# Nanobody substitutions against a Caudoviricetes minor tail protein

Target, a minor tail protein from Caudoviricetes (possibly a single domain): MIDAVTASLLNGDHIGHIIEFDWLFPASLVKARVSGELREIHHASEGYVDVWLSNSASGEKEEFSIYVGKKVDVHT

Starting nanobody (VHH): EVQLVESGGGLVQPGRSLTLSCAASGFTVILRDTGWYRQAPGKQRELVAAILPRKIYYADSVKGRFTISRDNAKNSIYLQMNSLRPEDTALYYCAAYDSEIDEFYWGQGTQVTVSS

The predicted pose of the binder on its target:
């Protein structure tokens, strides 16, 4: 099952789930689809949400800062 | 209606400075990926600088000389261009990305010409 939420609604129940969202590479204007296991979330007053994604096979995390209104698909 | 209006271009001698401005309407700059791109005749459009959440990107060719910034109260983004070189000659575009409709908004461009 995949639930769509805005990034502002990501919370502790989503930790450990695979999430997906669109990503833009500004130099090339290439659009990508980011997917990974949500390990950490940080909410701030700056209009962004920070997320750390990984894969169960890795201890490495990738950090993404996304606007609070960005659509995020959560695999449940 | 979204609009991006660039200003501040012109003809300058090498080594001089210019500040480009981009006034946005119809959206809030702090909530969008925004940036400056440039295109010289016969060349492809290239990134100059972009503001994303928590991160600013610069093209290698402008690092240390150009600075992008934004003013949330004026809903504007700026490009400070120092130590200008002839190879910086191009039409400079302000851009914003709307992820909800997967579209870019582009201004009409402002010409920068650096000539000795």
């Amino acid at each position: 099952m995949i639930d769509a939420v805005t990034a502002s609604l990501l919370n502790g129940d989503h930790i450990g789930h695979i999430i997906e969202f669109d990503w833009l590479f500004p130099a090339s204007l290439v659009k990508a689809r980011v997917s990974g296991e949500l390990r950490e979330i940080h909410h701030a007053s700056e209009g962004y949400v920070d997320v750390w994604l990984s894969n169960s096979a890795s201890g490495e995390k990738e950090e993404f800062s996304i606007y609070v209104g960005k659509k995020v698909d959560v695999h449940t | 209606e979204v609009q991006l209006v660039e200003s501040g271009g012109g003809l300058v001698q090498p080594g001089r400075s210019l500040t480009l401005s981009c006034a946005a309407s119809g959206f809030t700059v702090i909530l969008r990926d925004t940036g400056w791109y440039r295109q010289a005749p016969g060349k492809q459009r290239e990134l100059v600088a972009a503001i994303l959440p928590r991160k600013i990107y610069y093209a290698d060719s402008v690092k240390g000389r150009f600075t992008i910034s934004r003013d949330n109260a004026k809903n504007s983004i700026y490009l400070q261009m120092n130590s200008l070189r002839p190879e910086d000659t191009a039409l400079y575009y302000c851009a914003a990305y709307d992820s909800e409709i997967d579209e870019f908004y582009w201004g009409q461009g402002t010409q920068v010409t650096v000539s000795s």

The site is built from strands and adjoining loops. One stretch of the target offers hydrophobic W23, L24, P26, A27 and L29, flanked by D22 and K31. The rest is more polar, with Y48, S65 and Y67, acidic E46, D50 and E63, and basic K70.

In the starting binder, CDR1 hydrogen bonds to target Y67, while CDR2 reaches target P26 and the area around Y48. CDR3 meets target L24, L29 and K31, and framework residues Y37 and L47 lie against the target's P26–A27 loop. Numbering is sequential along each chain and follows no antibody scheme. Every structure and binding outcome here comes from computation, with nothing measured experimentally. Each variant is made from, and compared with, the best design so far, called the reference.

1. R54Y in CDR2 is expected to give a weaker binder. The arginine forms a salt bridge with target D50 and rests against Y48 and S65, whereas the tyrosine variant cannot be placed reliably. Losing a positive charge beside an acidic residue is a likely cause.

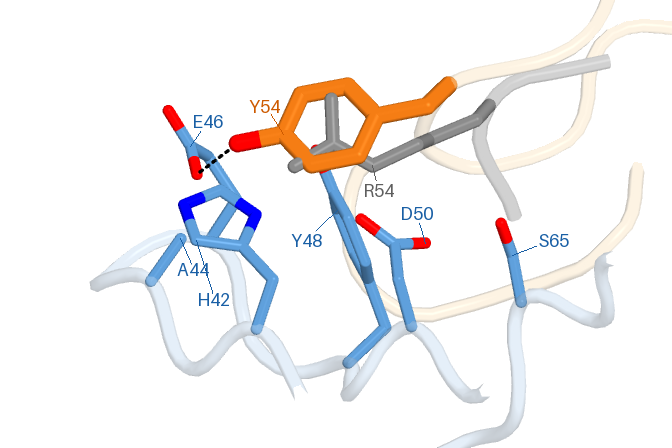
R54Y near target Y48, D50 and S65, with the old side chain gray, the new one orange and target residues blue. Here and below, any dashes link polar atoms that lie close in one sampled model; the description keeps to bonds found in a majority of the models.

2. L31G in CDR1 improves predicted binding and becomes the reference. Leucine only grazes target Y67, and glycine lies lightly against E46, G47, Y48 and Y67. The gains come next door: binder I30 now meets target E46, and binder R32 settles against Y67, although binder R54 loses its packing with target D50. Glycine may allow a loop shape that brings its neighbors closer.

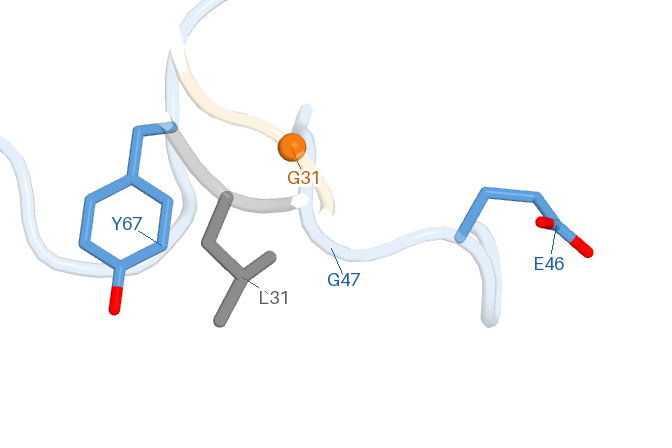
L31G near target E46, G47 and Y67, with the old binder laid onto the new pose.

3. Y97S in CDR3 is predicted to be tolerated, and the reference keeps its tyrosine. Serine gives up the contact with target L24, and binder A50 and E100 also lose contacts. In exchange, binder S99 reaches target Y67 and binder D102 reaches target D22, which may offset the losses.

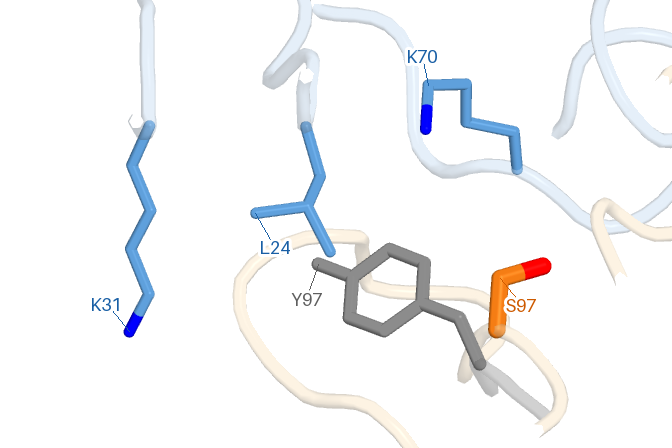
Y97S with target L24, K31 and K70.

4. G31I greatly reduces predicted binding. Glycine sits close to the target's E46–G47 loop, and with isoleucine no dependable complex emerges. A β-branched residue may restrict the backbone shape that CDR1 uses here.

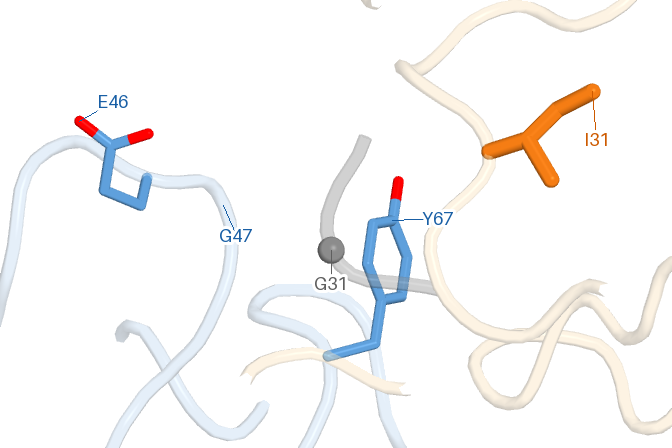
G31I laid onto the earlier design's pose, near target E46, G47 and Y67.

5. R32W in CDR1 is predicted to be very damaging. Arginine both hydrogen bonds to target Y67 and lies against it, while the variant's position on the target is uncertain. A rigid indole probably cannot reproduce the fit of the long, flexible side chain.

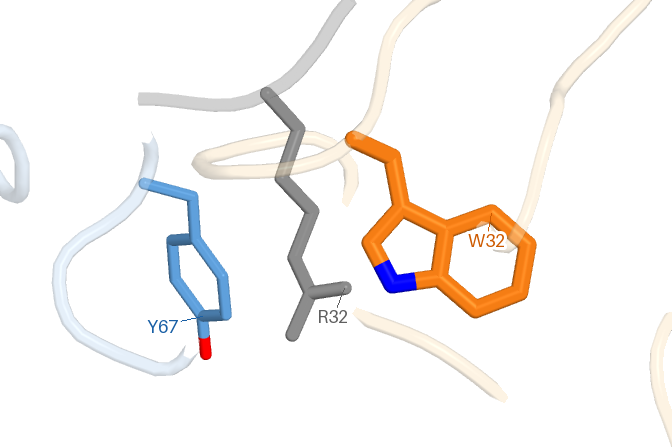
R32W beside target Y67.

6. With P53Q in CDR2, the variant is expected to be a much weaker binder. Proline nestles against target Y48 and S65, and glutamine yields no trustworthy binding mode. The ring may supply both a compact contact surface and a constraint on the loop.

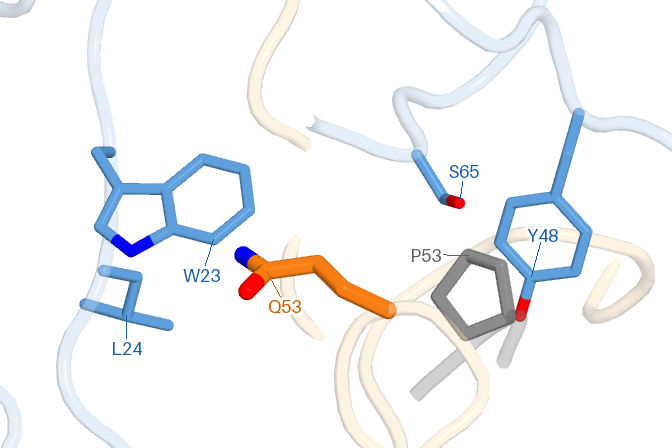
P53Q with target W23, L24, Y48 and S65.

7. P53E sharply reduces predicted binding. The same proline contacts give way to an unresolved interface. A negative charge may be unwelcome near target D50 and E63, but neutral glutamine also fares badly, so losing proline is the simpler explanation.

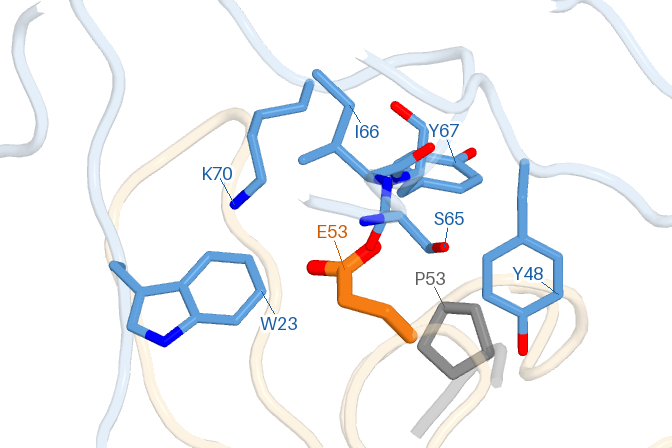
P53E among target W23, Y48, S65 and Y67.

8. E100L in CDR3 is predicted to be damaging. Glutamate lies against target Y67 and G69, whereas leucine only brushes G69. The added hydrophobicity apparently finds no matching surface, and the tyrosine contact is lost.

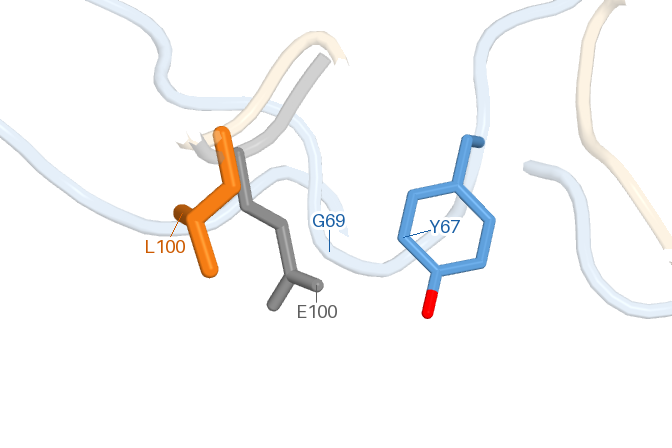
E100L beside target Y67 and G69.

9. R54W is expected to make a far weaker binder. In the reference, arginine forms salt bridges with target D50 and E63, hydrogen bonds to Y48, and leans on Y48 and S65. The tryptophan variant has no reliable placement. As with tyrosine, an aromatic ring seems a poor replacement for a cation facing two carboxylates.

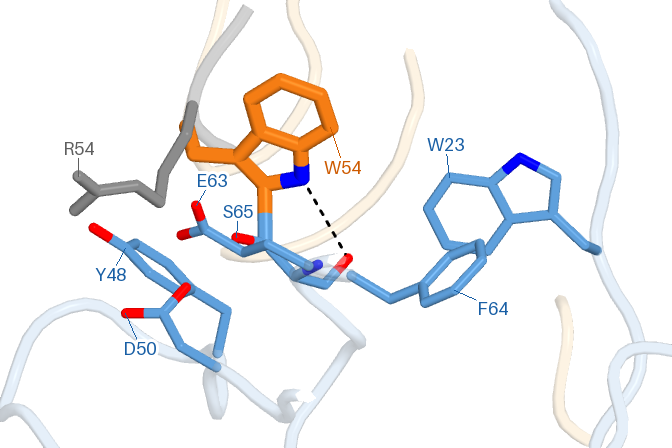
R54W with target Y48, D50, E63 and S65.

10. G31E together with S99T leaves predicted binding about unchanged, and neither is kept. Glutamate only skims target Y67, and threonine loses serine's contact with target K70. Binder I30 and R32 let go of target E46 and Y67, but binder P53 gains I66 and Y67, and binder R70 hydrogen bonds to Y67. This rearrangement may compensate, so position 31 can carry a side chain in at least this pairing.

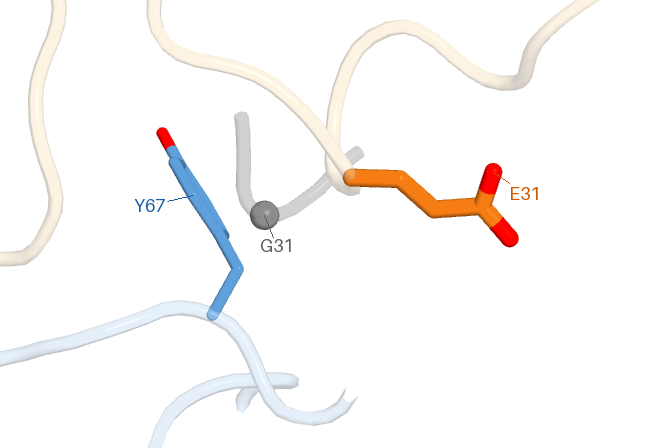
G31E near target Y67, with the old binder laid onto the new pose.

11. G31N reduces predicted binding. Glycine's light contacts around target G47 are replaced by a model too uncertain to interpret. Glycine's backbone freedom may again matter, although the contacts do not explain why asparagine fares worse than the glutamate pairing.

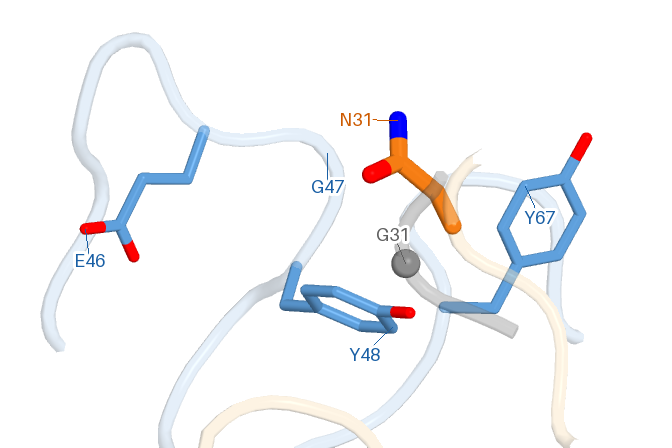
G31N with target E46, G47, Y48 and Y67.

12. D33G in CDR1 and Y57R in CDR2 are together predicted to be damaging. In the reference, binder D33 makes only marginal contact with target L24, and binder Y57 rests on target P26. The variant cannot be positioned with confidence. Aromatic rings pair well with proline, so losing Y57 is a plausible cost, but neither substitution is tested alone.

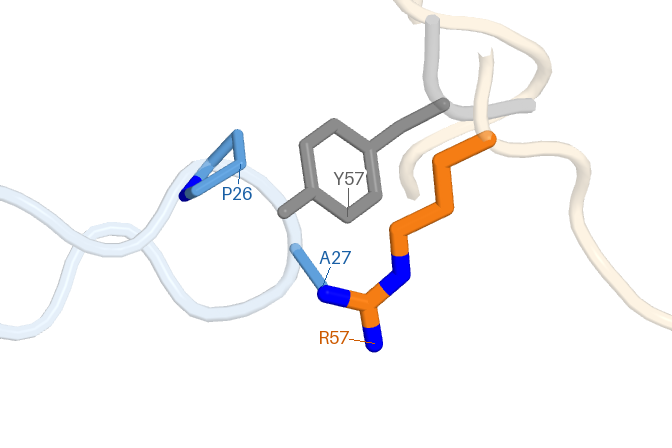
Y57R beside target P26 and A27.

13. Combining R32M with Y97V lowers predicted binding greatly. The original residues engage target Y67 and L24, respectively, and the variant finds no convincing arrangement. Methionine lacks arginine's polar tip and valine has less reach than tyrosine, but their shares of the loss cannot be separated.

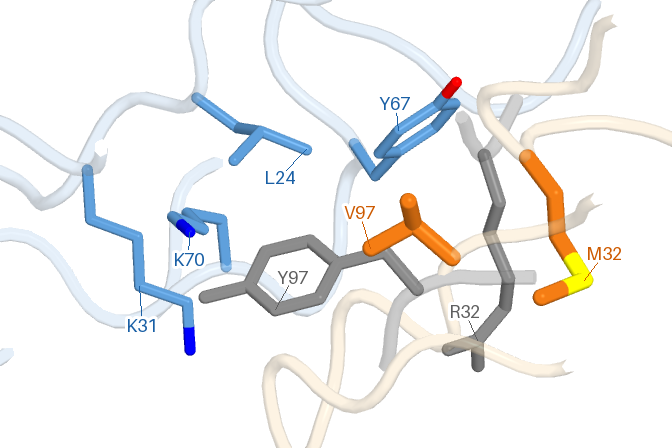
Y97V and R32M with target L24, K31, Y67 and K70.

14. The variant carrying G31L and E100R is expected to be a much weaker binder. Its modelled interface is too doubtful to read. It restores the leucine whose removal helps in variant 2 and reverses the charge of a residue lying against target Y67 and G69, near K70. Either change could contribute.

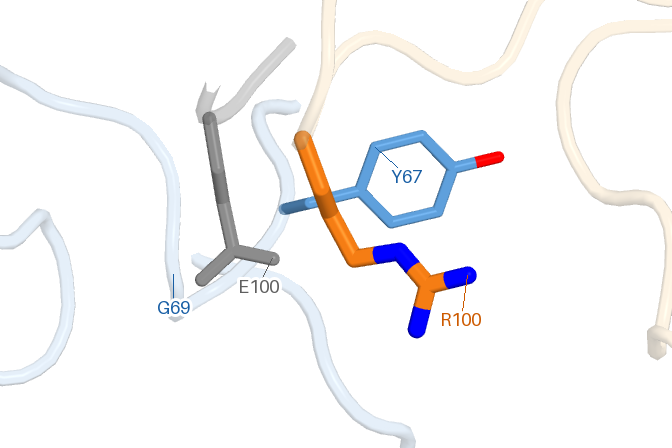
E100R near target Y67 and G69.

15. R54K with F104L is predicted to be advantageous, and both enter the reference. Lysine retains the salt bridges to target D50 and E63 and the packing against Y48, while giving up the Y48 hydrogen bond and the S65 contact. In CDR3, leucine covers target L24 and L29 as phenylalanine does. Binder D102 gains contact with target D22 and a backbone hydrogen bond to target K31. Both substitutions preserve the essential chemistry of their positions, and neither can be credited alone.

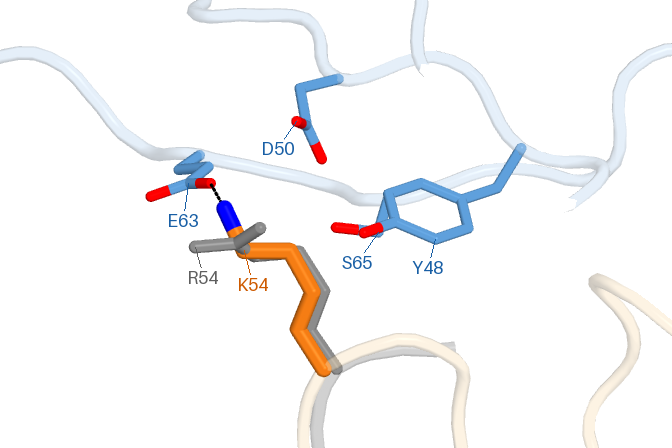
R54K with target Y48, D50, E63 and S65.

16. D102N in CDR3 improves predicted binding and is carried forward. Aspartate forms a salt bridge with target K31 but also sits close to the negative charge of target D22. Asparagine stays against both residues and keeps the backbone hydrogen bond to K31. Relieving the repulsion appears to be worth more than the salt bridge.

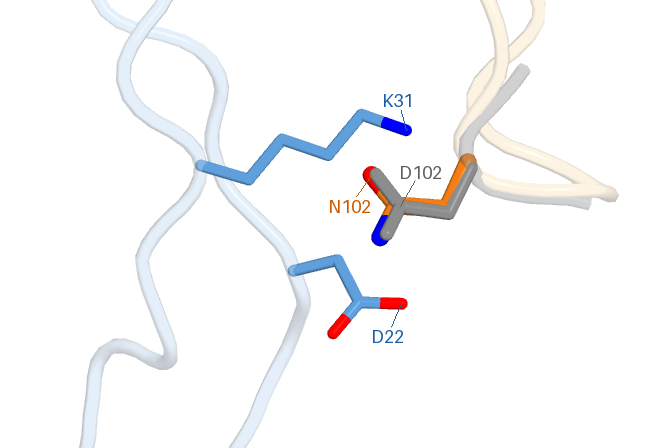
D102N with target D22 and K31.

17. Y97R is predicted to be highly damaging. Arginine keeps the contact with target L24, adds W23 and hydrogen bonds to the backbone of D22. Binder S99 and N102 gain contacts too, while binder A50 leaves target P26. However, the new positive charge lies close to target K70, and that repulsion may outweigh the added interactions.

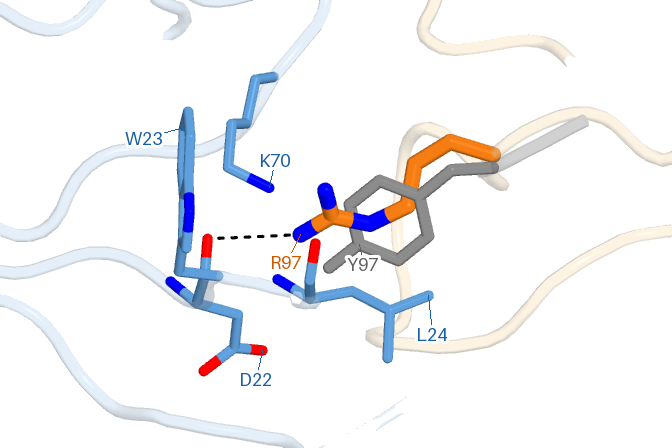
Y97R among target D22, W23, L24 and K70.

18. With Y97F, predicted binding is reduced. Both rings lie against target L24, so the contacts do not account for the difference. A strict need for tyrosine is hard to argue, since serine is tolerated in an earlier reference.

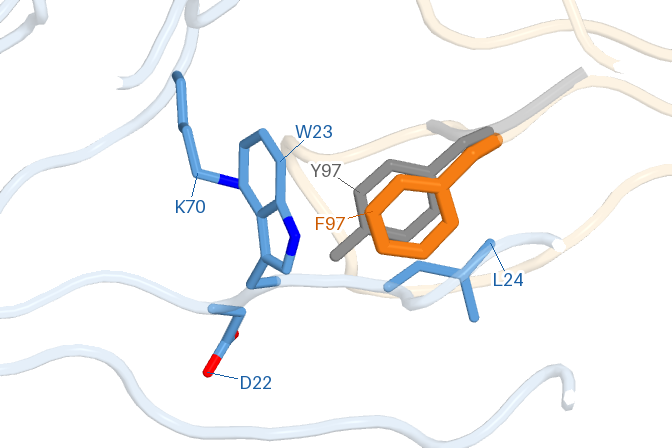
Y97F among target D22, W23, L24 and K70.

The best design overall is variant 16, carrying L31G, R54K, D102N and F104L. It is expected to be a far stronger binder than the starting nanobody, and its interface is modelled with confidence.

Final sequence: EVQLVESGGGLVQPGRSLTLSCAASGFTVIGRDTGWYRQAPGKQRELVAAILPKKIYYADSVKGRFTISRDNAKNSIYLQMNSLRPEDTALYYCAAYDSEINELYWGQGTQVTVSS

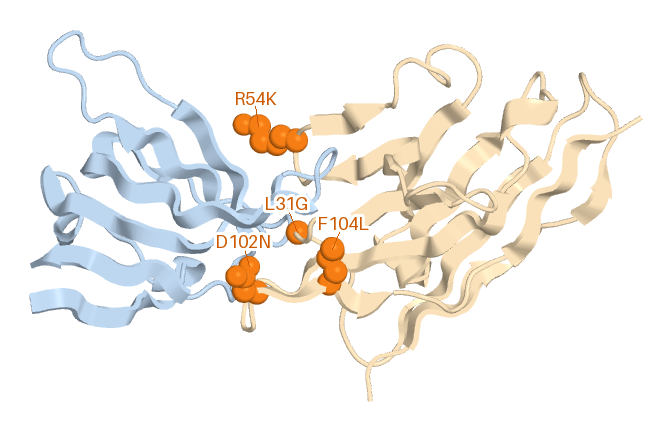
The whole final complex, with the target pale blue, the binder pale orange and the side chains that differ from the start as orange spheres.

On the polar side of this target, the predictions favor a flexible cation at binder position 54, lysine or arginine, to pair with target D50 and E63. Beside it, they favor proline at 53 against target Y48 and S65. In CDR1, glycine at 31 accompanies closer contact of binder I30 with target E46, and arginine at 32 suits target Y67.

On the hydrophobic side, the favored model covers target L24 with binder Y97 and L104, target P26 with binder A50 and Y57, and target W23 with binder L52. The framework takes part as well, with binder Y37, L47 and W106 around target P26, A27 and L29. At binder position 102, a neutral amide suits the opposite charges of target D22 and K31, while binder E103 supplies a salt bridge to K31.

The predictions disfavor aromatic replacements at binder positions 32 and 54, glutamine or glutamate at 53, leucine, isoleucine or asparagine at 31, leucine at 100, and phenylalanine at 97. They also argue against putting an acid beside target D22 or an arginine at 97 beside target K70, even when that residue makes other attractive contacts.